Q: An arginine, set among tyrosines and aliphatic side chains, marks a mostly helical site on the Type I restriction enzyme R protein N-terminal domain-containing protein from Cyanophyceae.

The target sequence, possibly a single domain, is: MKLADILKDSSYKLSQFTPTEIEQLEQTITLKKTKNGEAPYTICLVRKKEIKLTPEEAIRQLYLRVLSDRLNYPLSRIQVEYGVNFGRLESLGVKLI

The starting minibinder, 87 residues long, is: SLNEELAYLMLKVMFIIEKNPKNLKKIAKKIEKAFKKFFKKNKISKKISKKMLKELSKELKKAVKKGSASAFYDVLSFFLKQLAKLN

Folding the sequences together gives this model.
């Protein structure tokens, strides 16, 4: 399944991401049956749990790859500081020093 | 390192967008403050900081007019690319 299909009816765009970043996320997508039909899922790079790929979530997962691959920011620091609710980025006892 | 500070800025901006999904003017204001703090903390020259903040304000106003939070991700991507060139 292509990320372009997931974003089709949204205002989110892929032009800010490299083809490699797009392909890496696309390769992780699985289709799961729900009561309302099939939906795309991936394993969140931070939470290490399966999440539904809504348009907003897809953009978030792409930016995580920007953080780790382009900016060399260790995802493990995100896991420690942003924890359980990364998809909404908790109001965070995170000290941005 | 500057890359680590850019990553923190990126995370902070993503958080601002997510936390304020219905108040686009608030998103723009908080993003501008985050960039100002980044320039101060990293001792970026006043000439560069002034130029980038002027351009940022202009692009944030465009994003507010577009009416969606996704436009702020476009602004983030553009300015992170520009800041990475300072390395």

How is each design judged?

A: Each mutates the incumbent, the best design so far, and is compared with it. Structures and outcomes alike come from computational prediction, not measurement.

Q: The starting binder has no reliable placement on the target, so its contacts are unknown. Is Glu4Asp, in its first helix, likely to make it stickier?

A: No, it is predicted to be less sticky. The side chain shortens but keeps its charge, and the binder remains unplaced.

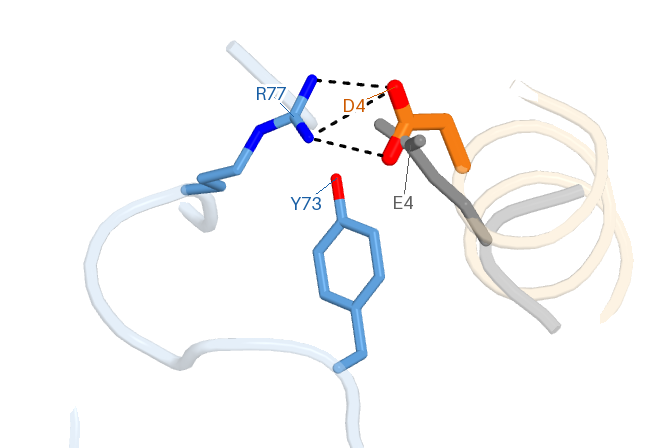
Glu4Asp near target Tyr73 and Arg77, with the old side chain gray, the new one orange and target residues blue. Only one of the repeated predictions is pictured each time, with dashes for its possible hydrogen bonds; a bond that most other predictions lack is treated as absent in the text.

Q: How does Glu4Tyr with Leu11Ser, both in helix 1, compare with the incumbent?

A: It is predicted to roughly match it, so neither mutation is kept. Binder Tyr4 rests against target Tyr73, while binder Ser11 hydrogen-bonds to the backbone of target Val94 and touches Leu96. Plausible contacts alone need not make a better design.

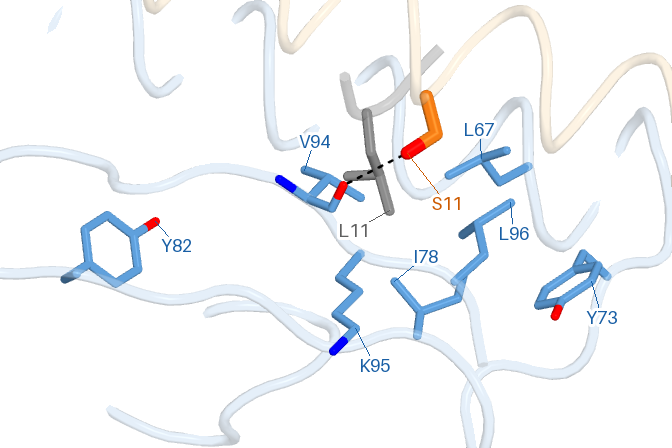
Leu11Ser with target residues including Tyr73, Val94 and Leu96.

Q: Would you expect Lys12Trp with Glu18Tyr, trading two helix 1 charges for aromatic rings, to loosen the hold?

A: Yes, the predicted hold loosens. No dependable placement emerges, and the two effects cannot be separated.

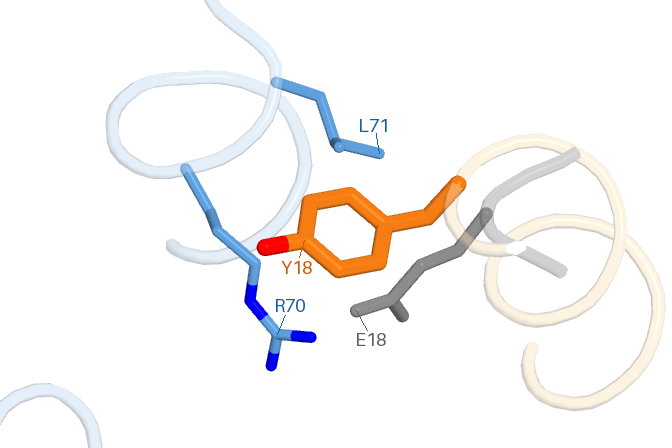
Glu18Tyr near target Arg70 and Leu71, with the old binder laid onto the new pose.

Q: Should Glu18His alone be considered a gain-of-binding mutation?

A: No, it is predicted to lose binding. The acid may be useful here, but with the binder still unplaced, no contact shows why.

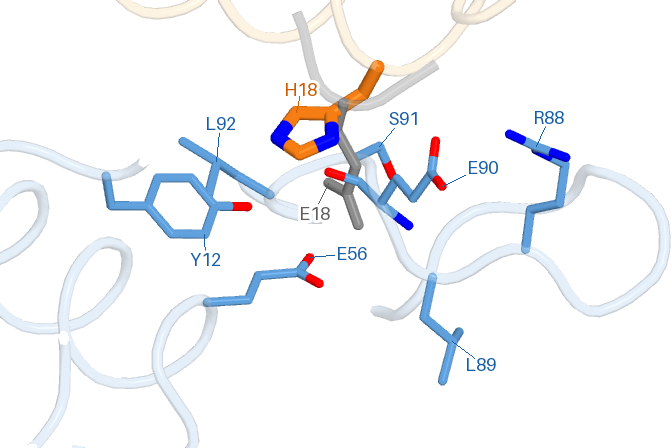
Glu18His with target residues including Tyr12, Glu56 and Arg88.

Q: Is Asn3Asp, adding a negative charge near the start of helix 1, likely to make the binder stickier?

A: No, it is modelled as less sticky. Its position stays uncertain, leaving the loss unexplained.

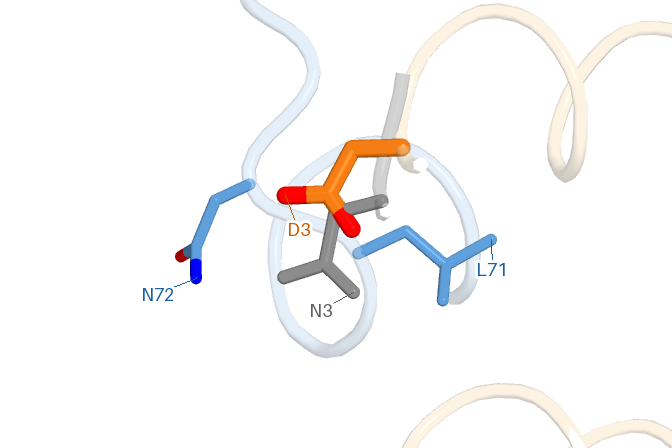
Asn3Asp near target Leu71 and Asn72.

Q: How does Ala7Glu, putting a longer, acidic side chain in helix 1, compare with the incumbent?

A: It probably matches it. The prediction again settles on no binding arrangement, and the alanine stays.

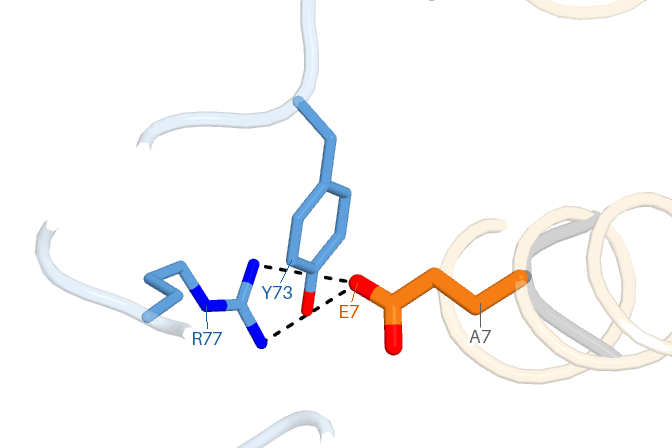
Ala7Glu near target Tyr73 and Arg77, with the old binder laid onto the new pose.

Q: Would Phe15Lys with Glu18Lys loosen the hold?

A: Yes, it is expected to loosen. Helix 1 exchanges a hydrophobic ring and an acid for positive charges. Either change could hurt, and there are no trustworthy contacts to decide between them.

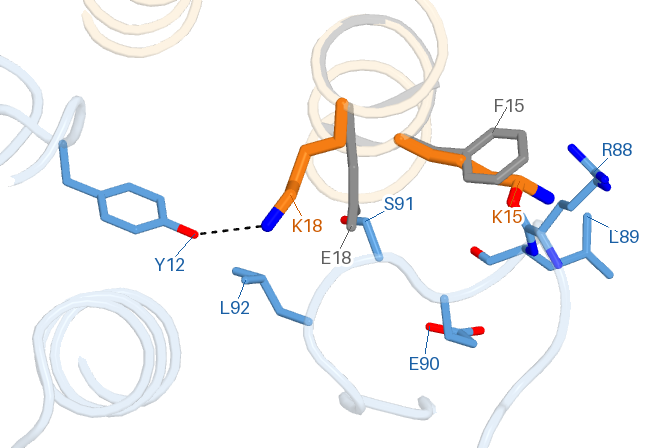
Phe15Lys and Glu18Lys near target Tyr12, Arg88 and Glu90, with the old binder laid onto the new pose.

Q: Does Met14Tyr with Glu18Tyr, on neighbouring turns of helix 1, count as a gain of binding?

A: No, the prediction is a loss. The binder still finds no definite seat, and neither tyrosine can be blamed alone.

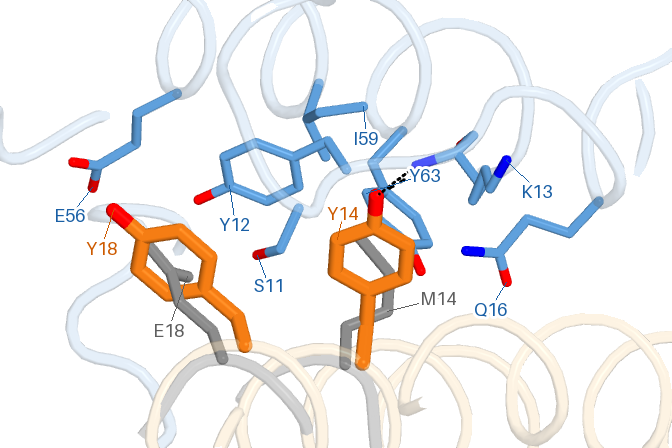
Met14Tyr and Glu18Tyr near target Tyr12, Glu56, Ile59 and Tyr63, with the old binder laid onto the new pose.

Q: The binder has its own Tyr73, in helix 4, with no known partners. Is Tyr73Glu likely to make it stickier?

A: No, it is predicted to be less sticky. Losing an aromatic surface may matter, though the placement is too uncertain to say. The starting design remains the incumbent.

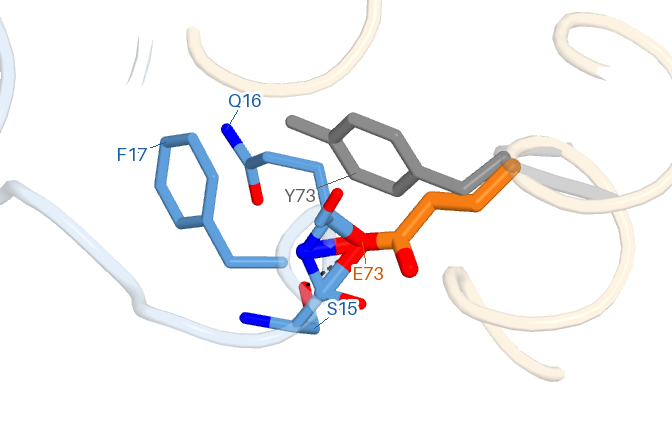
Binder Tyr73Glu near target Ser15, Gln16 and Phe17, with the old binder laid onto the new pose.

Q: How does Leu83Gln, making a hydrophobic position in helix 4 polar, compare with the incumbent?

A: It is predicted to outperform it by a wide margin and becomes the incumbent. The binder now has a defined placement, yet its Gln83 only grazes target Leu71, which hardly explains the gain. Perhaps the leucine favored competing arrangements.

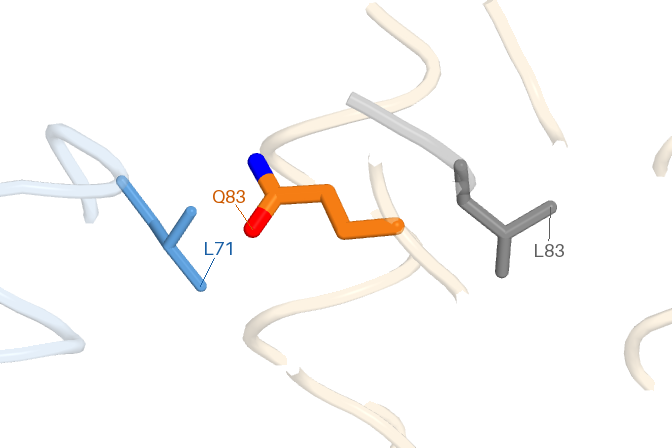
Leu83Gln beside target Leu71.

Q: In this incumbent, binder Leu6 in helix 1 makes no lasting target contact. Binder Tyr73 lies against target Tyr12, Glu56 and Ile59 and hydrogen-bonds to Arg60. Would Leu6Phe with Tyr73Phe loosen the hold?

A: No, the predicted hold tightens, and both mutations carry forward. Binder Phe6 likewise has no steady partner. Phe73 gives up the hydrogen bond but keeps the packing and adds target Tyr63. Binder Ser70 and Ser77 also reach target Ser11 and Gln16, respectively. A plain ring may suit this partly hydrophobic patch better than a hydroxyl-bearing ring or an acid, though Phe6 could contribute indirectly.

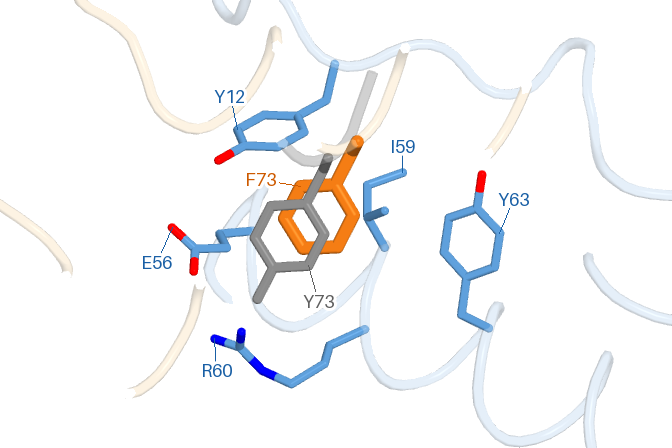
Binder Tyr73Phe among target Tyr12, Glu56, Ile59, Arg60 and Tyr63.

Q: Binder Phe15 nestles against target Glu81, Tyr82, Asn85 and Phe86. Should Phe15Trp be considered a gain of binding?

A: No, predicted binding falls sharply. Of those partners, tryptophan keeps only Tyr82 and Phe86. Binder Ser70 gains a hydrogen bond to target Ser11, but binder Glu4, Glu18 and Lys19 lose contacts with target Tyr73, Phe86 and the Asn85 backbone, respectively. The larger ring probably keeps helix 1 from seating properly.

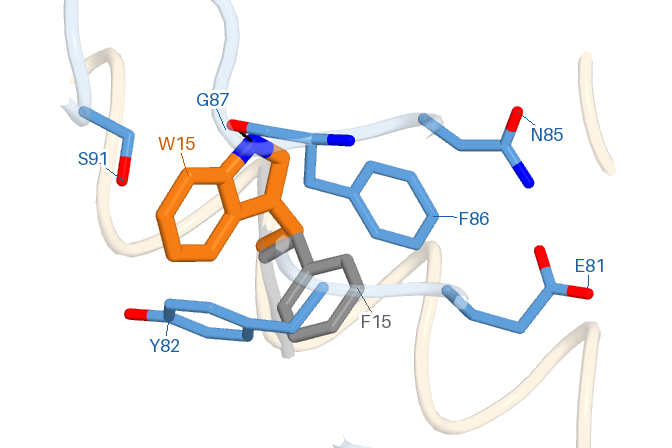
Phe15Trp with target residues including Glu81, Tyr82, Asn85 and Phe86.

Q: Binder Leu80, in helix 4, touches target Val66. Is Leu80Lys likely to make the binder stickier?

A: No, it is predicted to be far less sticky, and the placement becomes uncertain again. Burying a charge against valine is probably costly, so the leucine stays.

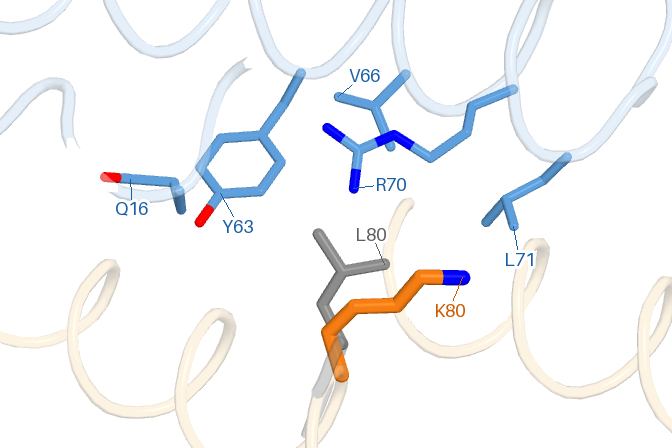
Leu80Lys near target Tyr63, Val66 and Arg70, with the variant laid onto the earlier design's pose.

Q: Binder Phe15 still meets target Glu81, Tyr82, Asn85 and Phe86, while binder Phe79 in helix 4 has no consistent target contact. How does Phe15Ile with Phe79Met compare with the incumbent?

A: It is predicted to outperform it, and both mutations are kept. Ile15 retains the same partners. Binder Tyr8 gains a hydrogen bond to target Glu81, and target Tyr82 gains packing from binder Leu11 and a hydrogen bond from binder Glu18. In exchange, binder Met10 leaves target Tyr63 and Leu67, and binder Ser70 leaves target Ser11. A smaller hydrophobic residue may let helix 1 settle better, but its effect is not separated from that of Met79.

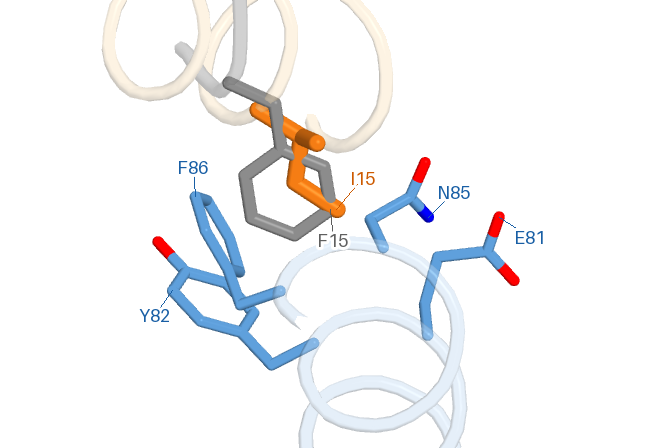
Phe15Ile among target Glu81, Tyr82, Asn85 and Phe86.

Q: With Ile15 on that same patch, would Ile15Thr loosen the hold?

A: Yes, the modelled hold loosens greatly, so Ile15 stays. Threonine touches only target Phe86. Binder Glu18 stops packing against target Arg60, although binder Met10 regains target Leu67. Threonine branches like isoleucine but is smaller and polar. Together with the tryptophan result, this suggests the patch needs a hydrophobic side chain of moderate size.

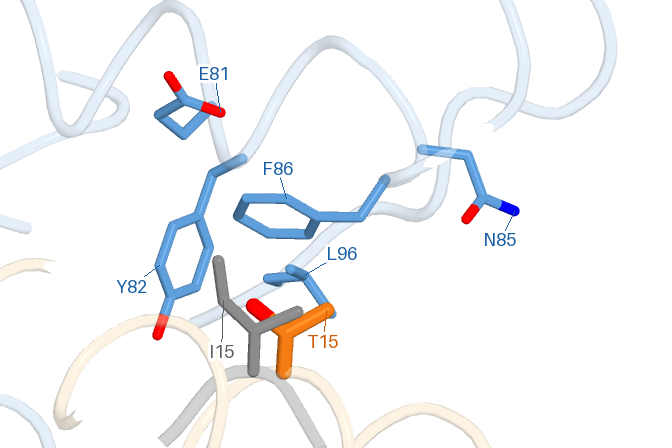
Ile15Thr with target Glu81, Tyr82, Asn85, Phe86 and Leu96.

Q: Binder Glu18 forms salt bridges with target Arg47 and Arg60, hydrogen-bonds to Tyr82, and lies against Arg60 and Phe86. Should Glu18Leu be considered a gain of binding?

A: No, a large loss is predicted. Leucine touches target Arg60, Tyr82 and Phe86 but cannot make the salt bridges or the hydrogen bond. The arginines probably need a negative partner. That also fits the earlier losses with histidine, tyrosine and lysine here, though those designs lacked reliable placements and only histidine was tried alone.

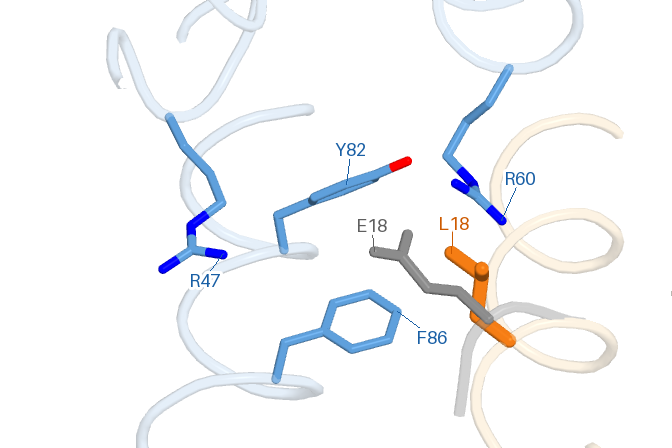
Glu18Leu among target Arg47, Arg60, Tyr82 and Phe86.

Q: Which design is best overall?

A: The one carrying Leu6Phe, Phe15Ile, Tyr73Phe, Phe79Met and Leu83Gln. It is predicted to be far better than the start, with a confidently modelled interface.

Its sequence is: SLNEEFAYLMLKVMIIIEKNPKNLKKIAKKIEKAFKKFFKKNKISKKISKKMLKELSKELKKAVKKGSASAFFDVLSFMLKQQAKLN

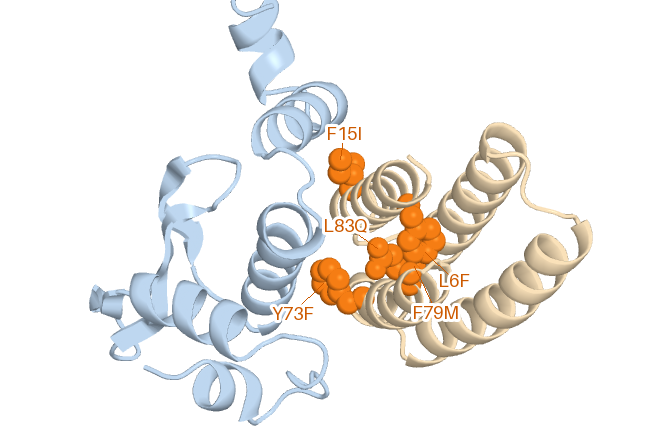
The final complex, with the target pale blue, the binder pale orange and side chains that differ from the start as orange spheres.

Q: What does this target want from a binder?

A: The predictions favor a largely hydrophobic face on helices 1 and 4, with an acid at binder position 18 to meet target Arg47, Arg60 and Tyr82. Beside it, position 15 suits isoleucine or phenylalanine. Binder Ala7, Leu11 and Met14 cover a surface that includes target Leu64, Leu67, Leu71 and Ile78, while binder Tyr8 and Lys19 hydrogen-bond to target Glu81 and Asn85, respectively.

On helix 4, they favor phenylalanine at 73 against target Ile59 and Tyr63, leucine at 80 against target Val66, and glutamine over leucine at 83, despite its slight contact. Binder Ser70 hydrogen-bonds to target Tyr12, and binder Leu76 and Ser77 engage target Tyr63. The predictions argue most strongly against removing the acid at 18, putting an oversized or small polar side chain at 15, and placing lysine at 80.